# A helical minibinder against the potassium-transporting ATPase B chain

The starting design is an 88-residue minibinder that lays its second and third helices across a short helix, a strand and nearby loops of the potassium-transporting ATPase B chain.

Target sequence: MKYDVSEVGEIEINTIVFDLNGTLQVQGSIPEGVRERLAKLRELGFSLVFFTGDARGNAHEIAEELGIEFRKCVNGAEKEAAMSDFDKETTAAIGNARIDIGTFRNAKLAIGTLQAEGIHTGILKHIDVLVPSINDALDFFLDEAAFKATMRT

Starting design: MTSRQKRLIRVINRLKKVVRKHIKSPGFRRVFIQRLNEIEQEVRNGDDPDVLQDDLDRAIWLVGQVMKYEGLKNANEIVKALLKELHQ

Backbone model:
């Protein structure tokens, strides 16, 4: 997806990487509206991937439910290493925790979500956008006008 | 303290007032105030002022983005004034 931002230029995002817990899954459940938004992003041609420690062993079931891929990552170092699978210049990252800092630093665009599980303040120097929820983060990519207005200098 | 460090502290204090006055969400207010306290401590510790100015620039940007998200019509005007003082 190419976003033509006034006075900034063209920003292209083709891949979105998510953390699972605290981001796509809040207090153990997938928030209402997430699946529908992910489906719309897939229709637009985004590659969508979540990172998870898979402590419960159900990552494949969650991936099937969401209709997106996953990577098993048990700590921040593994998350950072997994980012090498993606083109940094066209990849966005969405998360809320300290273990997401390596993911943020290896993305073109980093989005922090506050949600009920909160946010680690150390990520604030590594993110470009802060939103109240995962659905607001997904809508950021679905609403070209909102993207352009937020990224305008 | 240097004149640059004094400017950073002034901007931090102005941004704290903006957060307390204009950010509606208690969660966002808490996160921003905590972050600004961290940056202030780093300024007082004599950490690299170029890095701290960049950190504060980003904090101003994020506060402005949240103010716009919460419907504040003059958010861009407030951000512009803070950035102007930061980069004097």
């Amino acid at each position: 997806m190419k976003y033509d931002v006034s006075e900034v230029g063209e920003i292209e995002i083709n891949t979105i990487v998510f953390d699972l817990n605290g981001t796509l899954q809040v207090q153990g459940s997938i928030p209402e509206g997430v699946r529908e938004r992910l489906a719309k992003l897939r229709e637009l041609g985004f590659s969508l991937v979540f990172f998870t420690g898979d402590a419960r062993g159900n990552a494949h079931e969650i991936a099937e439910e969401l209709g997106i891929e996953f990577r098993k990552c048990v700590n921040g170092a593994e998350k950072e290493a997994a980012m090498s699978d993606f083109d940094k210049e066209t990849t966005a990252a969405i998360g809320n925790a300290r273990i997401d800092i390596g993911t943020f630093r290896n993305a073109k665009l980093a989005i922090g979500t506050l949600q009920a599980e909160g946010i680690h303040t150390g990520i604030l120097k590594h993110i470009d956008v802060l939103v109240p929820s995962i659905n607001d983060a997904l809508d950021f990519f679905l609403d070209e006008a909102a993207f352009k207005a937020t990224m305008r200098t | 303290m240097t004149s640059r460090q004094k400017r950073l502290i002034r901007v931090i204090n102005r941004l704290k007032k903006v957060v307390r006055k204009h950010i509606k969400s208690p969660g966002f207010r808490r996160v921003f105030i905590q972050r600004l306290n961290e940056i202030e401590q780093e300024v007082r510790n004599g950490d690299d002022p170029d890095v701290l100015q960049d950190d504060l620039d980003r904090a101003i940007w994020l506060v402005g983005q949240v103010m716009k998200y919460e419907g504040l019509k003059n958010a861009n005007e407030i951000v512009k004034a803070l950035l102007k003082e930061l980069h004097q």

All structures and effects on binding here come from computation, not experiment. Residues cited with numbers above 100 are the target's; the rest are the binder's.

On helix 2, F28 nestles among L114, L130, V131 and P132, V31 meets I119 and L124, and E38 hydrogen-bonds to T121. On helix 3, R58 forms a salt bridge with D128, L62 covers L124, I127 and V129, and Q65 hydrogen-bonds to the L130 backbone. Each candidate is made from the best design so far, the baseline, and compared with it.

## 1. F28L and L62H

With F28L and L62H, the candidate ranks lower. It cannot be placed reliably on the target, so its contacts are unknown. Leucine offers less surface than the ring beside L130 and P132, and histidine brings polarity to the patch around I127 and V129. Either could be responsible.

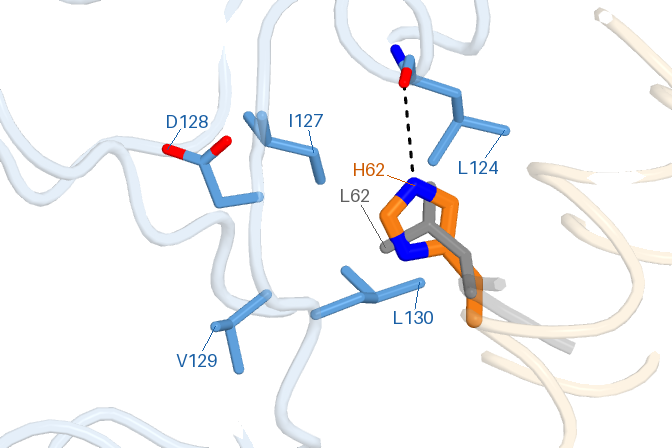
L62H near target L124, I127 and V129, with the old side chain gray, the new one orange and target residues blue. Each close-up shows one of several predicted models, with close polar atoms joined by dashes; only those that persist from model to model count as bonds in the text.

## 2. S25V and R58F

The predicted effect of S25V with R58F is strongly negative, and no dependable binding mode emerges. Loop residue S25 only grazes L114, whereas R58 pairs with D128 and hydrogen-bonds to the K125 and I127 backbones. Phenylalanine can do neither, making it the likelier cause.

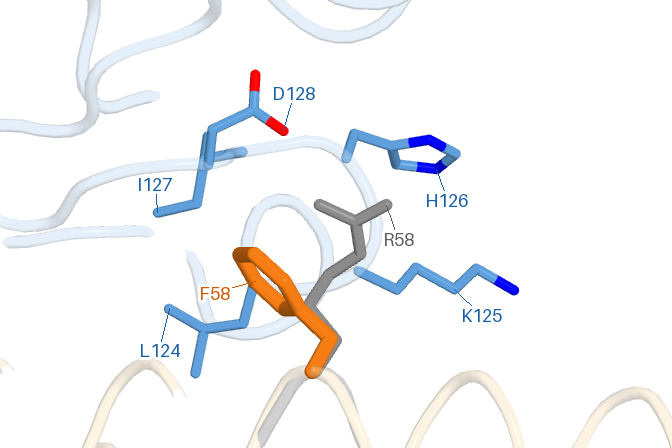
R58F, overlaid on the earlier pose, near target K125, I127 and D128.

## 3. W61R

W61R ranks higher and becomes the baseline. On helix 3, tryptophan hydrogen-bonds to the D128 backbone, while arginine keeps no steady target contact. The contacts do not explain the gain.

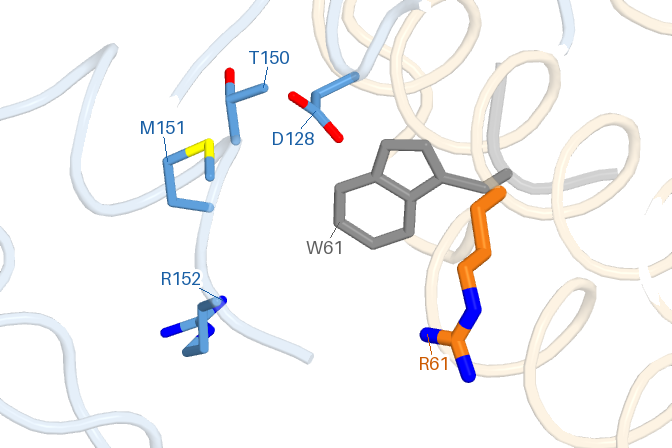
W61R near target D128, T150 and R152.

## 4. L62M and Y69R

Computed binding goes down with L62M and Y69R. Methionine keeps I127 and L130 but loses leucine's contacts with L124 and V129. R69 exchanges tyrosine's contacts with P132 and D136 for V131 and the L130 backbone. Thinner hydrophobic packing may be the cost, though this pair alone cannot show it.

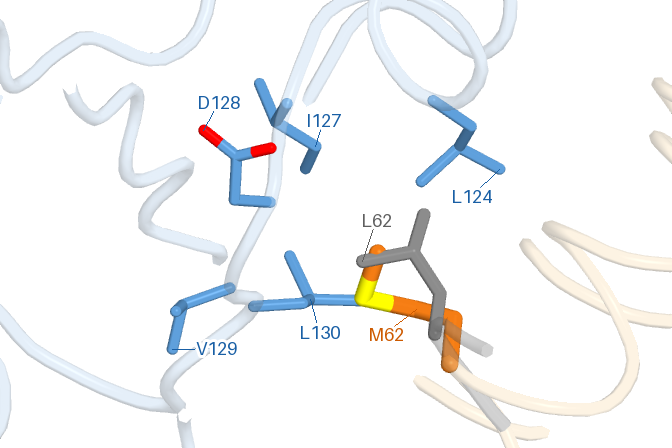
L62M among target L124, I127, V129 and L130.

## 5. R35H and D55N

R35H with D55N gives a better predicted binder, and both carry forward. On helix 2, R35 touches L124 but puts a positive charge beside K125. The mostly neutral histidine touches both, N55 settles against K125, and the binder's E42 gains a salt bridge to it. Relief of charge repulsion is a plausible reason.

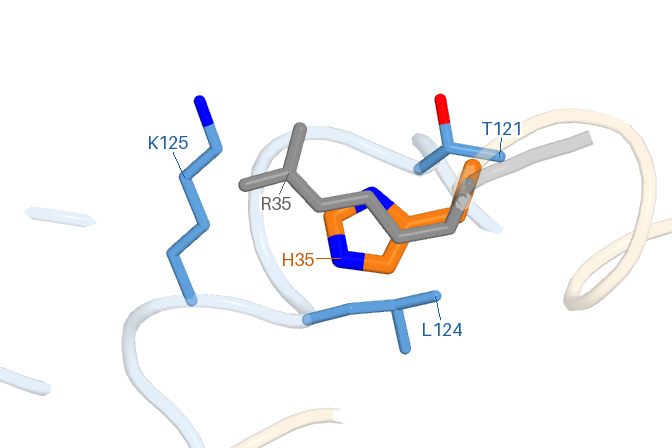
R35H beside target T121, L124 and K125.

## 6. V31W

V31W ranks far lower. Valine fits against I119 and L124, while the tryptophan candidate has no trustworthy placement. Both side chains are hydrophobic, so the large ring probably just lacks room.

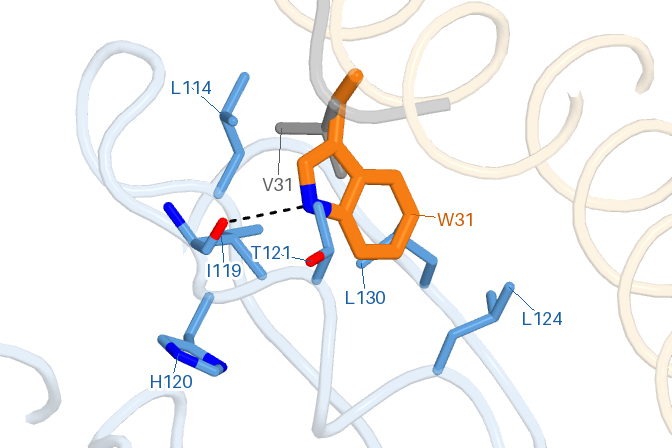
V31W near target L114, I119 and L124.

## 7. R58K

R58K leaves computed binding about level, so arginine stays. Lysine retains the D128 salt bridge and lies against K125 and H126, but the backbone hydrogen bonds disappear, as does E42's salt bridge. Positive charge seems to be the main requirement at 58.

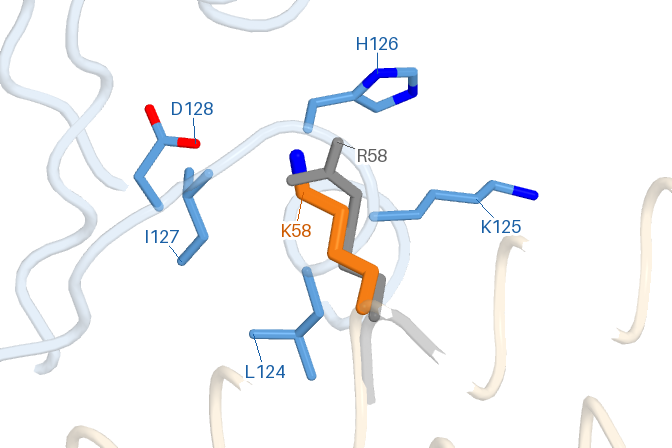
R58K beside target K125, H126 and D128.

## 8. V31Q, Q34L and R58Y

Together, V31Q, Q34L and R58Y make a much poorer predicted binder, whose position on the target is uncertain. Glutamine puts a polar group where valine meets I119 and L124, leucine replaces a neighbor of T121, and tyrosine removes the charge facing D128. Their effects cannot be separated.

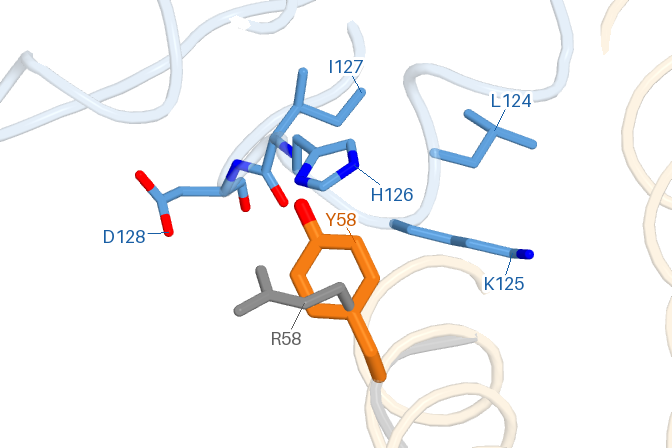
R58Y, overlaid on the earlier pose, near target K125 and D128.

## 9. H35M and E38Y

Computed binding falls sharply with H35M and E38Y. Methionine keeps L124 but leaves K125 for I119, and tyrosine merely brushes T121, losing glutamate's hydrogen bond. K125 also loses its contacts with E42 and N55 and its backbone bond to R58, suggesting wider damage to the polar network.

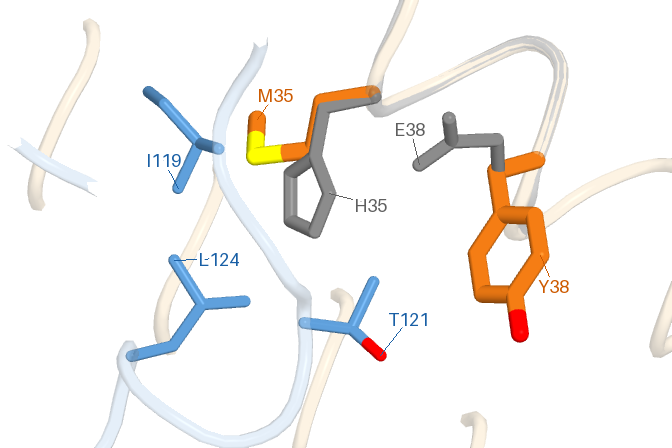
H35M and E38Y near target I119, T121 and L124, with the old binder overlaid on the new pose.

## 10. Y69R

On its own, Y69R has a positive predicted effect and is kept. In place of tyrosine's hydrogen bond to D136, arginine bonds to the L130 backbone and lies along V131 and P132. Q65 gains a bond to the D128 backbone, although V66 and K68 lose contacts. This result points to L62M as the liability in candidate 4.

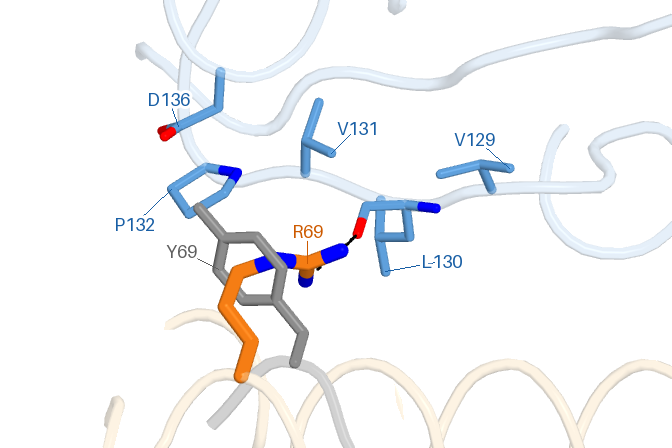
Y69R near target L130, V131, P132 and D136.

## 11. H35F

H35F ranks about the same and is not adopted. Phenylalanine preserves the contacts with L124 and K125 and adds T121. An uncharged ring appears sufficient here, without histidine's nitrogens.

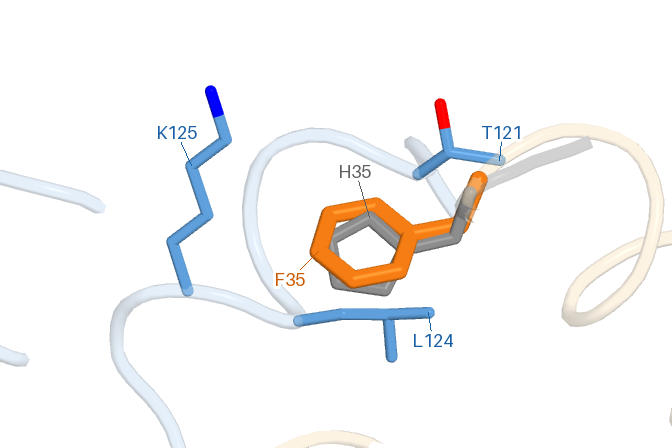
H35F beside target T121, L124 and K125.

## 12. F28V, H35Q and K68H

The candidate carrying F28V, H35Q and K68H ranks far lower. Valine scarcely reaches the hydrophobic patch that F28 covers. Q35 keeps only L124, and E42 and N55 lose hold of K125. Position 68 skims A149 before and after, so the other two mutations are the stronger suspects.

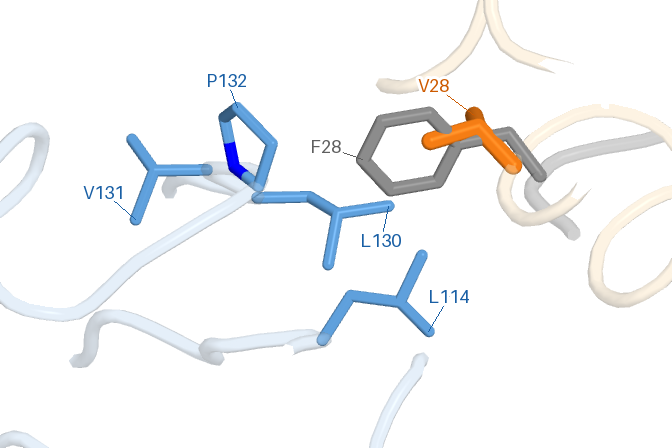
F28V facing target L114, L130, V131 and P132.

## 13. Q34Y, H35F and R58K

Combining Q34Y, H35F and R58K yields a poorer predicted binder. Y34 still touches T121 and K58 still pairs with D128, but F35 misses K125, and the E38 hydrogen bond and E42 salt bridge vanish. H35F and R58K are each tolerated alone, which implicates either Q34Y or the combination.

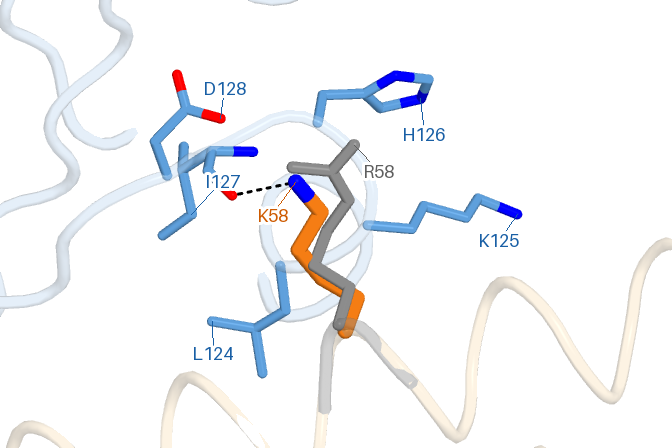
R58K near target K125, I127 and D128.

## 14. N76E

The predicted effect of N76E is neutral, and the baseline stands. On helix 4, glutamate reaches T153, where asparagine has no lasting contact. Meanwhile K68 comes near the like-charged R152, perhaps offsetting any benefit.

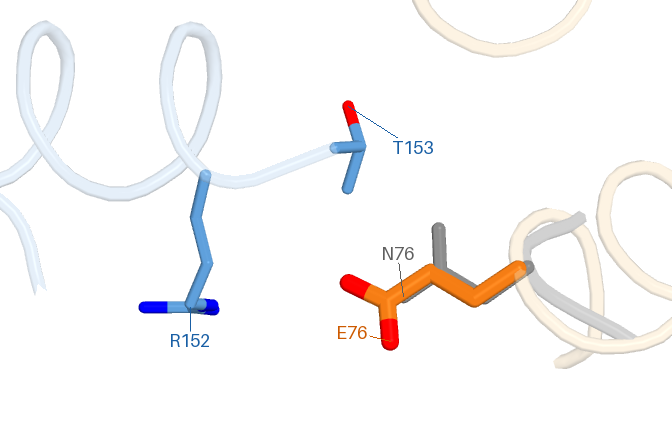
N76E near target R152 and T153.

## 15. E42R and N55I

E42R and N55I send computed binding far down, leaving no credible model of the complex. Both original residues contact K125. Arginine would turn a salt bridge into repulsion, and isoleucine would deny the lysine a polar neighbor.

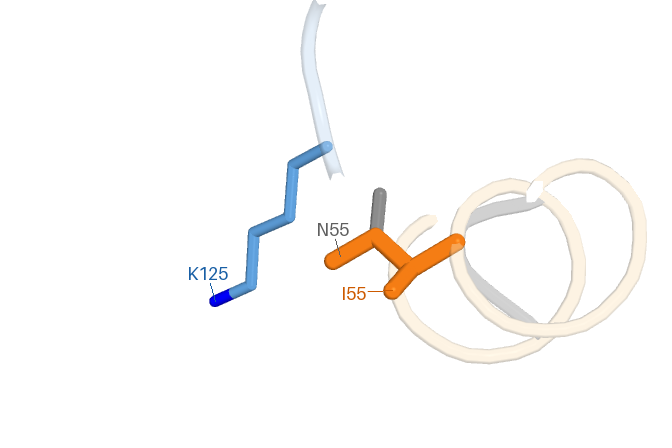
N55I, overlaid on the earlier pose, beside target K125.

## 16. G27H, E38H and Q65K

G27H, E38H and Q65K together rank far lower, and the binding geometry is unresolved. The mutations add bulk near L114 and replace the groups that hydrogen-bond to T121 and to the D128 and L130 backbones. Lysine, unlike glutamine, cannot accept a hydrogen bond, but any of the three could contribute.

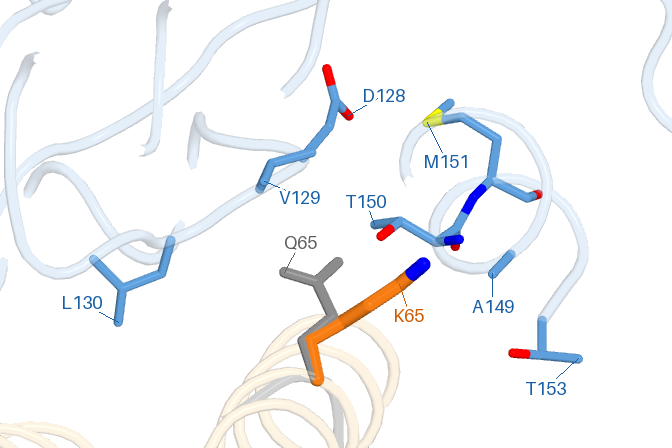
Q65K, overlaid on the earlier pose, near target D128, L130 and T150.

## 17. G27A, N37G and N55D

Computed binding goes up with G27A, N37G and N55D, and all three join the baseline. Position 27 still only grazes L114, and 37 stays out of steady contact. The restored D55 keeps touching K125 and adds a salt bridge, the likeliest source of the gain. That hints that R35H drives the improvement in candidate 5, though neither mutation is isolated.

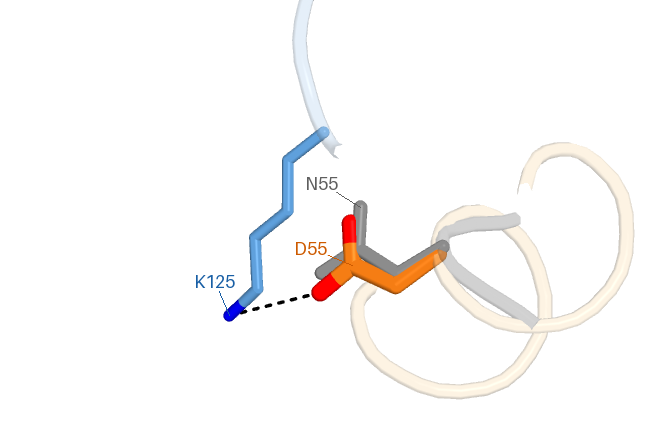
N55D beside target K125.

## 18. T2S and Q5E

T2S with Q5E leaves the ranking essentially unchanged, and neither is kept. These positions, in the opening loop and helix 1, make no steady contact with the target before or after.

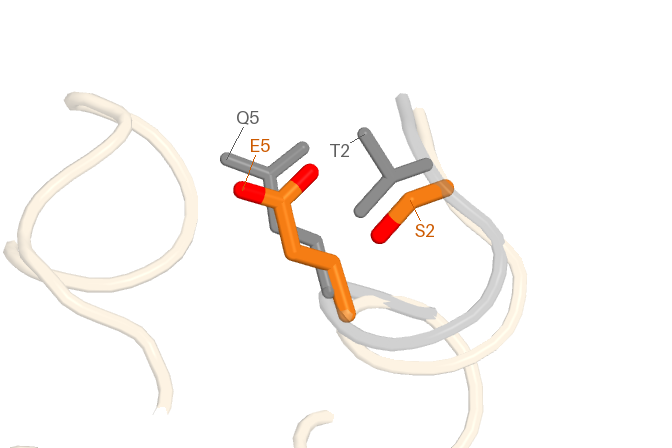
T2S and Q5E, with no target residue close enough to draw.

## What the target wants from a binder

Candidate 17 is the best overall and ranks far higher than the start. It carries G27A, R35H, N37G, W61R and Y69R.

Final design: MTSRQKRLIRVINRLKKVVRKHIKSPAFRRVFIQHLGEIEQEVRNGDDPDVLQDDLDRAIRLVGQVMKREGLKNANEIVKALLKELHQ

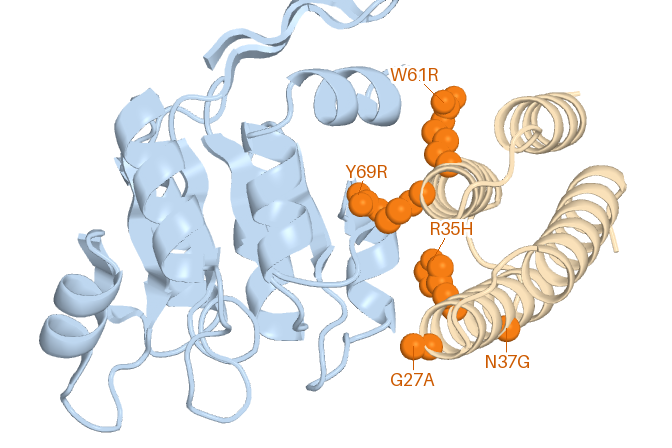
The final complex, with the target pale blue, the binder pale orange and side chains that differ from the start as orange spheres.

The predictions favor a closely fitted hydrophobic center: phenylalanine at 28 against L114, L130 and P132, a compact valine at 31 beside I119, and leucine at 62 over L124, I127 and V129.

Around it, they favor complementary charges. The target's K125 is best served by acids at 42 and 55 and an uncharged ring at 35, and D128 by a positive side chain at 58. E38 and Q65 supply hydrogen bonds, and arginine is preferred to the starting aromatics at 61 and 69.

The predictions argue against great bulk at 31. With less certainty, since these mutations come in groups, they also discourage shrinking 28, replacing L62, E38 or Q65, putting an aromatic at 58, or placing positive charge beside K125.